Substitutions in an antibody Fv against an isoaspartyl peptidase

The target is an isoaspartyl peptidase from Oscillospiraceae, possibly just one domain of it.

Target sequence: MKYIVHKRFKNKAICGDVNLPALTECESYDGFITYEGKTICCETSENAHQYFSRNDDGMGMVRGHLTQSIQKALSKRDSDYQDRWDMVWDDNVCKKYKRTDYEDYWLWNHEFFHASIDDLRHIAQLVGVKEVM

Starting Fv sequence: VH: DVQLQESGPSLVKPSQTLSLTCSVTGDSVTSRSWSWIRKFPGNRLEYMGYVNIGGSAIYNPSLKSRISITRDTSKNQYYLDLNSVTTEDTATYYCANRALEYWGQGTLVTVSA VL: DIVLTQSPATLSVTPGNSVSLSCRASQSISDFLHWYQQKSHESPRLLIKYAETLVSGIPSRFRGRGRGTRFRLSINSVETEDFGMYFCQQSNRRIQTFGGGTKLEIK

Predicted starting complex, target first:
């Protein structure tokens, strides 16, 4: 699977310290994101979700922007916080990406970070992301 | 400014349905979620449930077989119906927004034979 | 269900002194804890939202602290208008719960 760095990754990878600028093209191999034969991180890890996006369709930069913007909108501690989350709970597109092992609160599953652009745009509009790409 | 006002009977007989109205001014009943809360004698607060922006209701599981929360957009009101009441349902009932920032003044409902 | 345990049940204080009220959650609720004051014959009044954010119009002598399972409301230099009931409330779930309350009374 093809990945792209959507935000500079300057961290300790499995292979050691790395500095991967945005737009760096990577691939997954055996469940790990790799670059030039070096193992960076597990594709299901927090680092993968925060810095890397699937890019088989060429839309990885947009996907990365959308997933980060959705999470930022949902984390805002304002008077509408609970109502934004209720809209997510009731939305059939959002439900495709809910972890099913938690009944009492919402966690995004791994597939959310690699969702179709149409689904991510729908979710972004639902939660009030401005400048939806 | 958002204002909430409870209305309804102050006395209800056991086994009957307790029915309350909350009138909302300064905001639309469809613009946010709206809650019912009650305070028992002895100062214990219980969150009863809410109606969300889409009009769906979410209930405290302890009440789910007896409670209904609905709204009327043309009157800008939302309602509490609590079925099969007992003396244990005697409390002061409040309406509030979901974030519990704006509260009505409260209405005491006594359940007595 | 998330149980909120407030302590002490009653706190007697002389005006001018400072107090601290405790709220403990049965499981982590991150910063989704809010503090309310209720005086006799009045509706609850939101003081602190999201554990530490002072609500506009609330005196700066009120301060919230905490995260996870342990939370405190502090009142610096208690005034006579501060006596009444104090409740914590969690919003980490769709159905919210309240603590049992702390009565703040004049010593």
């Amino acid at each position: 699977m093809k990945y792209i760095v959507h935000k500079r990754f300057k961290n300790k990878a499995i292979c050691g310290d790395v500095n991967l600028p945005a737009l760096t093209e990577c691939e997954s191999y055996d469940g790990f994101i790799t670059y030039e034969g070096k193992t960076i991180c597990c594709e299901t890890s927090e680092n993968a979700h925060q810095y890397f996006s699937r890019n088989d369709d060429g839309m990885g930069m947009v996907r990365g922007h959308l997933t980060q913007s959705i999470q930022k909108a949902l984390s805002k501690r304002d008077s509408d916080y609970q109502d934004r989350w209720d809209m997510v709970w009731d939305d059939n597109v959002c439900k495709k990406y809910k972890r099913t092992d938690y009944e009492d609160y919402w966690l995004w599953n791994h597939e959310f970070f690699h969702a179709s652009i149409d689904d991510l745009r729908h979710i972004a509009q639902l939660v009030g992301v401005k400048e939806v790409m | 400014d958002v204002q909430l006002q409870e209305s309804g009977p102050s006395l209800v007989k056991p086994s009957q349905t307790l029915s309350l109205t909350c009138s909302v001014t300064g905001d639309s009943v469809t613009s946010r979620s709206w809650s019912w809360i009650r305070k028992f004698p002895g100062n214990r607060l219980e969150y009863m449930g809410y109606v969300n922006i889409g009009g769906s209701a979410i209930y405290n599981p302890s009440l789910k077989s007896r409670i209904s929360i609905t709204r009327d957009t043309s009157k800008n009101q939302y309602y509490l119906d609590l079925n099969s009441v007992t003396t244990e349902d005697t409390a002061t009932y409040y309406c509030a927004n979901r974030a519990l920032e704006y509260w009505g003044q409260g209405t005491l409902v006594t359940v007595s034979a | 269900d998330i149980v909120l345990t407030q302590s002490p049940a009653t706190l007697s204080v002389t005006p001018g002194n400072s107090v601290s009220l405790s709220c403990r959650a049965s499981q982590s609720i991150s910063d989704f804890l809010h503090w309310y004051q209720q005086k006799s014959h009045e509706s609850p009044r939101l003081l602190i939202k999201y554990a530490e954010t002072l609500v506009s119009g609330i005196p700066s002598r009120f301060r919230g602290r905490g995260r996870g399972t342990r939370f405190r409301l502090s009142i610096n230099s208690v005034e006579t208008e501060d006596f009444g009931m104090y409740f914590c409330q969690q919003s980490n779930r769709r159905i919210q719960t309240f603590g049992g309350g702390t009565k703040l009374e004049i010593k």

All structures and binding effects described here come from prediction, and none has been measured.

Design 1. We substitute H:I58E and L:F32L (H: and L: mark the binder's heavy and light chains, unprefixed residues are the target's, and numbering is sequential along each chain). H:Ile58 in CDR-H2 only grazes Asp86, while L:Phe32 in CDR-L1 lies against Arg77 and Tyr81. After these substitutions, the predicted affinity is higher, and this becomes the current lead. L:Leu32 keeps only the Tyr81 contact, and L:Ser91 now packs against Gln82. Perhaps the smaller leucine lets the light chain settle closer. H:Glu58 sits near the like-charged Asp90, which does not explain a gain, and neither substitution can be credited alone.

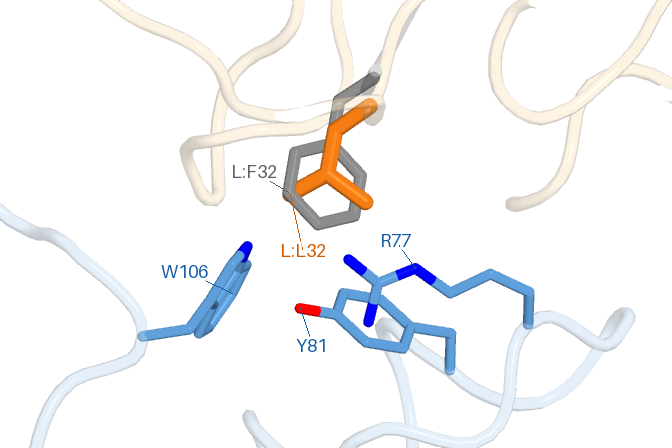
L:F32L near Arg77, Tyr81 and Trp106, with the old side chain in gray, the new one in orange and target residues in blue. Only one of the repeated predictions is pictured each time, with dashes for its possible hydrogen bonds; some don't hold up in repeat predictions, and the text doesn't count them.

Design 2. The substitution is H:S33K in CDR-H1, where the serine hydrogen-bonds to the helix residue Asp83 through both backbone and side chain. Carrying it, the binder is predicted to bind far worse than the current lead. The lysine forms a salt bridge with Asp86, but the bonds to Asp83 disappear. So do the contacts of H:Tyr50 with Asp86 (its hydrogen bond), H:Ile53 with Asp83 and L:Ser91 with Gln82. The charge suits this acidic helix, so the likely problem is a side chain too long for the space.

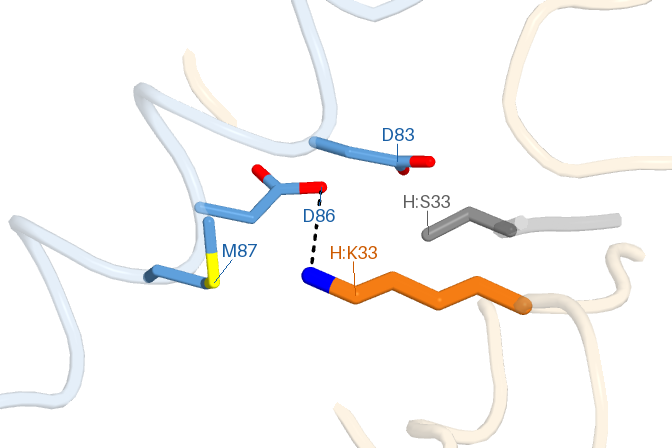
H:S33K with Asp83, Asp86 and Met87.

Design 3. Next is H:E101Y in CDR-H3, replacing a glutamate that hydrogen-bonds to the loop residue Ser79. According to the prediction, this variant binds much like the current lead, which stays. The tyrosine rests against Ser79 instead. Elsewhere, H:Ser33 gains a hydrogen bond to Asp86 and L:Arg94 loses its salt bridge there. Packing seems an even trade for a polar contact at this spot.

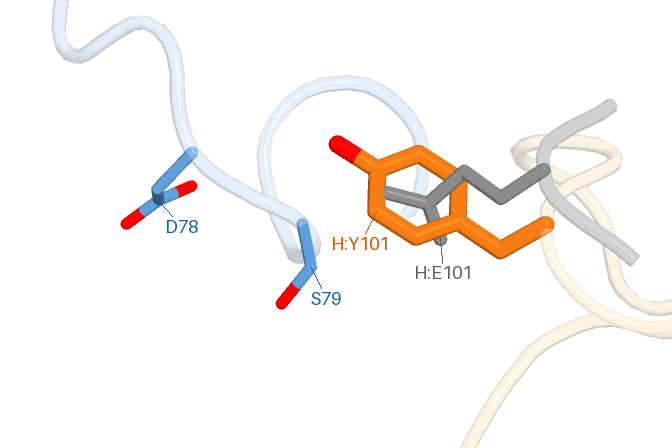
H:E101Y with Asp78 and Ser79.

Design 4. We try L:R93V in CDR-L3. In the current lead, this arginine only brushes Gln82, Glu103, Asp104 and Tyr105. Binding-wise, the variant is predicted to be essentially unchanged, and it is not kept. The valine packs against Tyr105. Despite the acids nearby, the arginine's charge apparently contributes little that a small hydrophobic contact cannot replace.

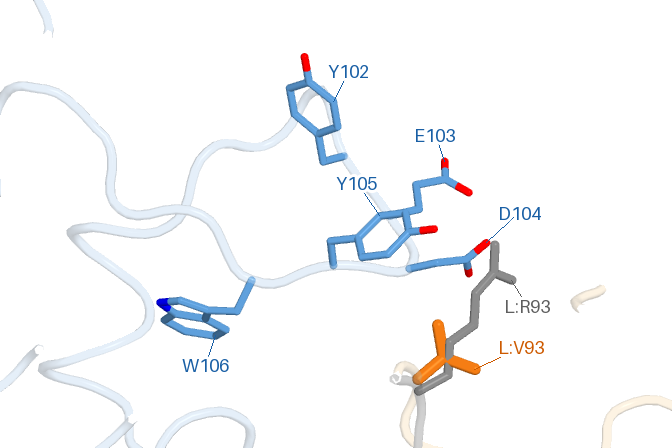
L:R93V beside the target stretch from Tyr102 to Trp106.

Design 5. This pairs H:S33Y with L:R93F, replacing the serine bonded to Asp83 and the arginine loosely touching the loop around Asp104. If we introduce both, what we expect to see is looser binding, so the current lead stands. H:Tyr33 packs against Asp83, Asp86 and Met87 and hydrogen-bonds to the Met87 backbone, while L:Phe93 lies on Asp104 and Tyr105. Yet the same neighboring contacts of H:Tyr50, H:Ile53 and L:Ser91 vanish as in design 2. That repetition points to bulk at H:33, although the phenylalanine is not tested separately.

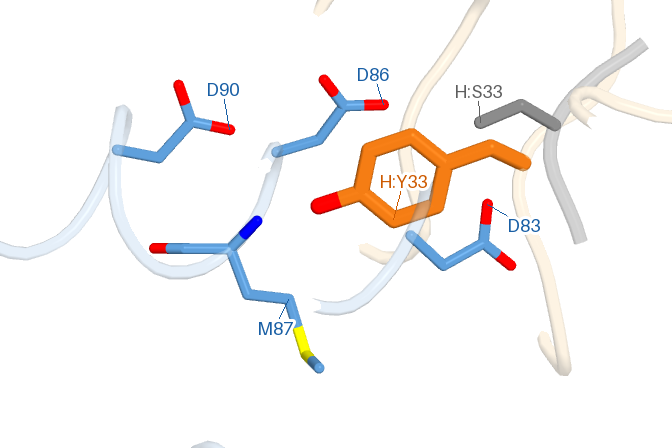
H:S33Y with Asp83, Asp86, Met87 and Asp90.

Design 6. Here we combine H:R98K and L:Y50F. H:Arg98 in CDR-H3 packs against Gln82 and forms salt bridges with Asp83 and Asp86. L:Tyr50 in CDR-L2 rests on Arg77 and Asp78 and hydrogen-bonds to the Asp78 backbone. The modelled interface afterwards is plausibly as stable as before, and neither substitution carries forward. The lysine keeps Gln82 and Asp86, the phenylalanine packs against Arg77 and Tyr81, and H:Asn52 gains packing and a hydrogen bond with Asp86. Preserving the positive charge and the aromatic ring is probably enough.

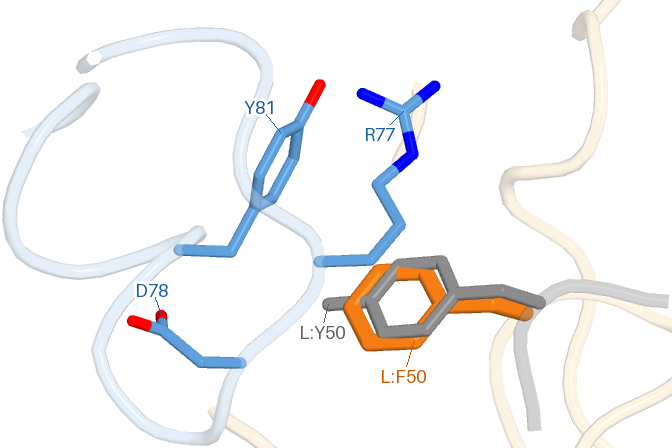
L:Y50F with Arg77, Asp78 and Tyr81.

Design 7. The substitution is H:N52R in CDR-H2, where the asparagine makes only slight contact with Asp90. After it, the predicted affinity is about the same, and we keep the current lead. The arginine packs against Asp90 and forms a salt bridge with it, but L:Arg94 loses its bridges to Asp86 and Asp90. The two arginines may be competing for one acidic patch, leaving no net gain.

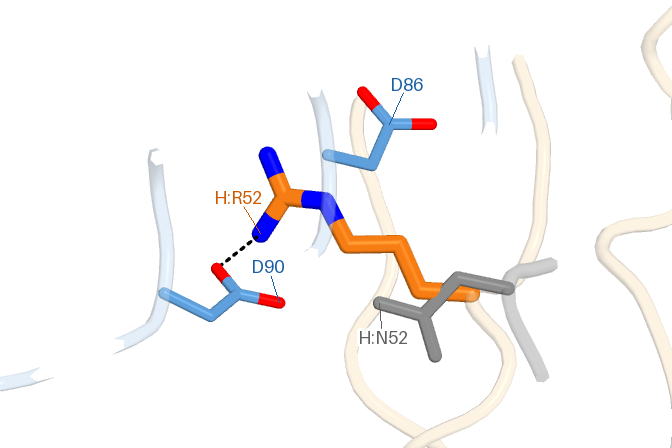
H:N52R with Asp86 and Asp90.

Design 8. We make H:S33L and L:Y50R, replacing the serine that bonds to Asp83 and the tyrosine that lies over Arg77 and Asp78. With these, the binder is predicted to bind far worse than the current lead. No reliable pose emerges, so there are no new contacts to interpret. Leucine adds bulk at H:33 without a side-chain hydrogen bond, and arginine at L:50 could repel Arg77. Either or both may be responsible.

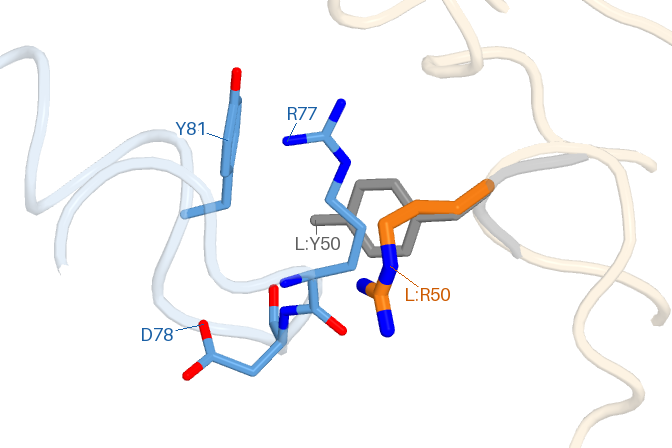
L:Y50R laid onto the earlier design's pose, with Arg77, Asp78 and Tyr81.

Design 9. This one has H:R32E and L:R93I. H:Arg32 in CDR-H1 lightly touches Ser79, Asp80 and Asp83, and L:Arg93 is again the loose contact near Asp104. The prediction has this variant binding worse than the current lead, so it is dropped. H:Glu32 only skims Asp83 and L:Ile93 packs against Asp104, while the L:Ser91 contact with Gln82 and the L:Arg94 bridge to Asp86 are lost. Since the similar valine is tolerated at L:93, the likelier cause is placing a glutamate beside two aspartates.

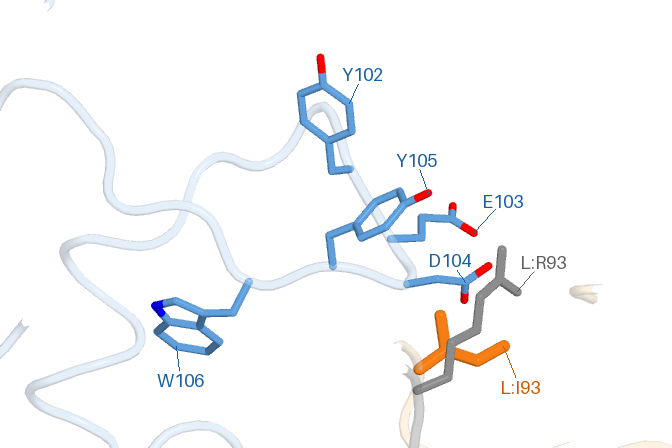
L:R93I beside the target stretch from Tyr102 to Trp106.

Design 10. We substitute H:R98A and L:D31R. H:Arg98 touches Gln82 and pairs with Asp83 and Asp86, and L:Asp31 in CDR-L1 forms a salt bridge with Arg77. In terms of predicted binding, the variant is severely impaired, and the current lead remains. The complex cannot be modelled with confidence. Alanine removes a positive charge from the acidic helix, and the new arginine would face another arginine. Both plausibly hurt, but their shares are unknown.

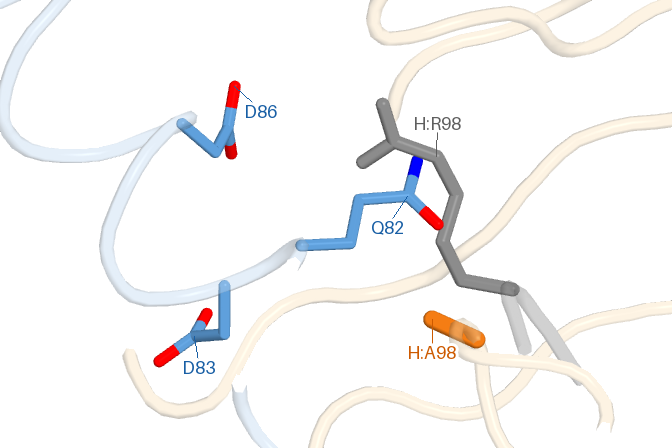
H:R98A with Gln82, Asp83 and Asp86.

Design 11. Now come H:R32K and L:Q96N. H:Arg32 has only glancing contact with Ser79, Asp80 and Asp83, and L:Gln96 in CDR-L3 has the same with Gln82. If we introduce the pair, what we expect is tighter binding, and it becomes the current lead. H:Lys32 forms a salt bridge with Asp80 and L:Asn96 hydrogen-bonds to Gln82. H:Arg98 also gains backbone and side-chain hydrogen bonds to Gln82, though L:Arg94 lets go of Asp86. The shorter amide may allow a better polar fit around Gln82, but this design cannot separate the two substitutions.

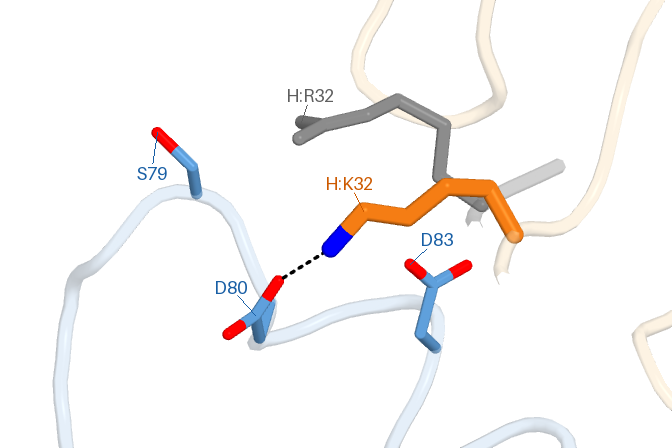
H:R32K with Ser79, Asp80 and Asp83.

Design 12. H:K32R restores the arginine in place of the lysine paired with Asp80. The predicted interface is plausibly just as stable, and the current lead keeps its lysine. Arginine now makes the same salt bridge, and H:Arg98 gains packing against Asp83. Either positive residue seems to serve, which suggests that L:Q96N supplies most of the gain in design 11.

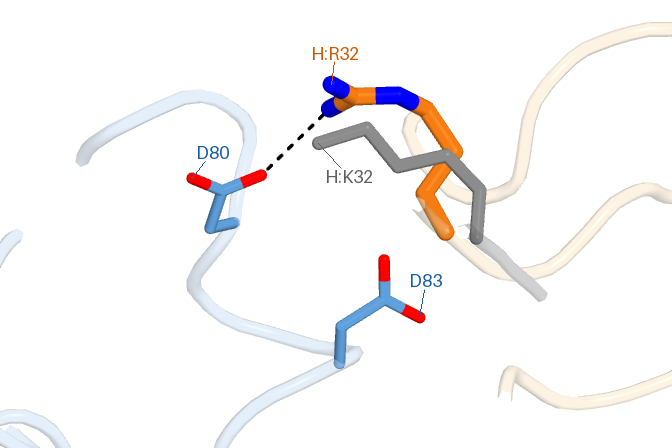
H:K32R with Asp80 and Asp83.

Design 13. We try L:L32I, where the leucine packs against Tyr81. After this substitution, the computed affinity is about the same, so leucine stays. Isoleucine also rests on Tyr81, while H:Arg98 trades its hydrogen bonds to Gln82 for packing against Asp86. The aromatic ring appears to accept either shape of aliphatic partner.

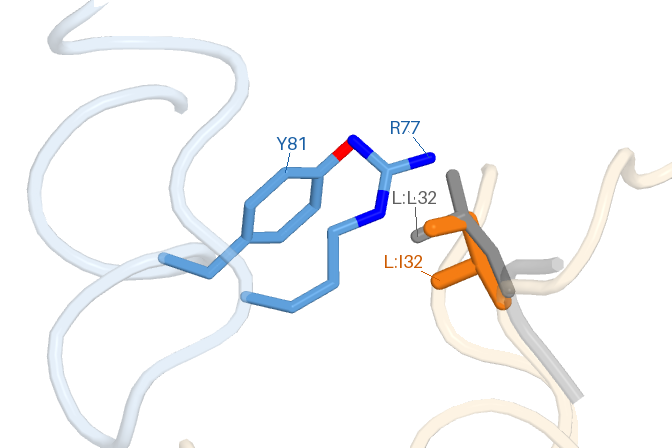
L:L32I with Arg77 and Tyr81.

Design 14. Both L:R94Y and L:N96Y fall in CDR-L3. L:Arg94 lies against Trp89 and forms a salt bridge with Asp90, and L:Asn96 hydrogen-bonds to Gln82. Carrying both tyrosines, the binder is expected to bind far worse than the current lead, and both are discarded. L:Tyr94 finds no consistent contact, and L:Tyr96 merely packs against Gln82. Hydrogen bonds from H:Arg98 to Gln82 and from L:Arg93 to the Asp104 backbone also go. Losing the arginine's contacts and crowding Gln82 could each contribute.

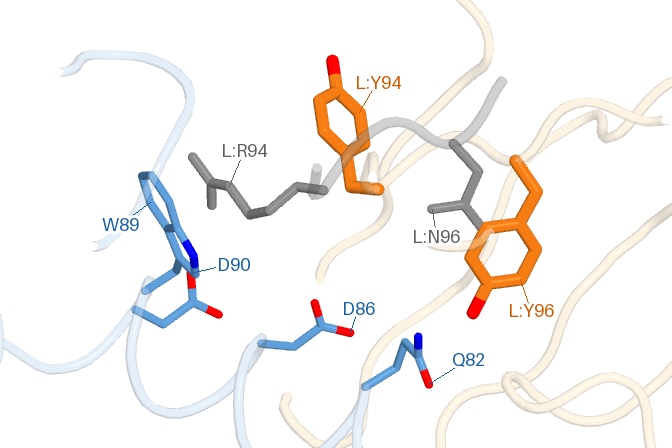
L:R94Y and L:N96Y with Gln82, Asp86, Trp89 and Asp90.

Design 15. The substitution is H:N52S, at an asparagine that hydrogen-bonds to Asp90 in the current lead. According to the prediction, this variant binds better, and it takes over as the current lead. The serine keeps that bond, and H:Ser56 now bonds to Asp90 too. H:Ile53 shifts from Asp83 to Met87 and H:Arg98 packs against Asp86, while L:Arg93 loses its bond to the Asp104 backbone. A smaller polar residue probably lets CDR-H2 sit closer to the helix, with its isoleucine on a more hydrophobic partner.

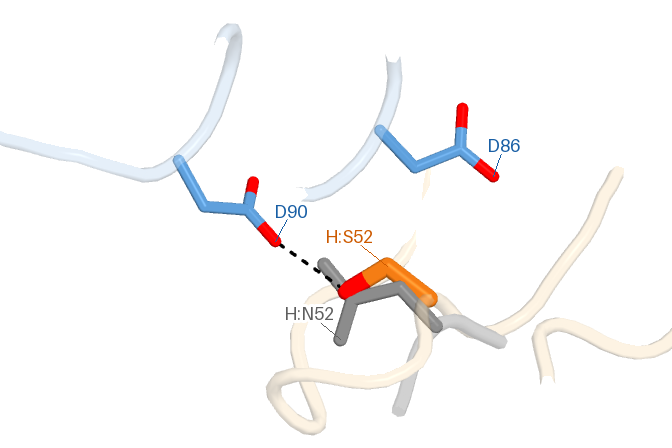
H:N52S with Asp86 and Asp90.

The best overall is design 15, which carries H:R32K, H:N52S, H:I58E, L:F32L and L:Q96N. It is predicted to bind far better than the starting Fv, with a confidently modelled interface.

Final sequence: VH: DVQLQESGPSLVKPSQTLSLTCSVTGDSVTSKSWSWIRKFPGNRLEYMGYVSIGGSAEYNPSLKSRISITRDTSKNQYYLDLNSVTTEDTATYYCANRALEYWGQGTLVTVSA VL: DIVLTQSPATLSVTPGNSVSLSCRASQSISDLLHWYQQKSHESPRLLIKYAETLVSGIPSRFRGRGRGTRFRLSINSVETEDFGMYFCQQSNRRINTFGGGTKLEIK

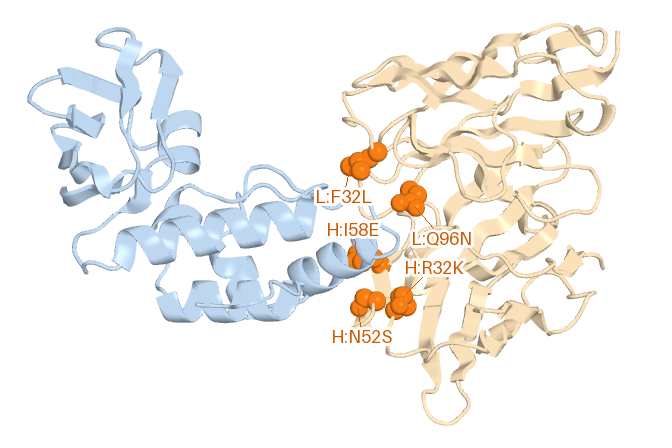
The whole final complex, with the target in pale blue, the binder in pale orange and side chains that differ from the start as orange spheres.

For this target, the predictions favor compact polar residues against the acidic helix running from Asp80 to Asp90. That means serine at H:33 for Asp83 and Asp86, serines at H:52 and H:56 for Asp90, and asparagine at L:96 near Gln82. They also favor arginine or lysine at H:98 and H:32, although the extra positive charge tried at H:33 or H:52 brings no gain.

Around that core, H:Tyr50 bonds to Asp86, H:Ile53 covers Met87, L:Arg94 lies on Trp89, and leucine or isoleucine at L:32 meets Tyr81. The Arg77 loop appears to suit an acid at L:31 and an aromatic ring at L:50, while H:101 and L:93 allow some variation.

The clearest thing to avoid is bulk at H:33. On the weaker evidence of paired substitutions, the predictions also disfavor an acid at H:32, removing the charge at H:98, arginines facing Arg77, and tyrosines at L:94 and L:96.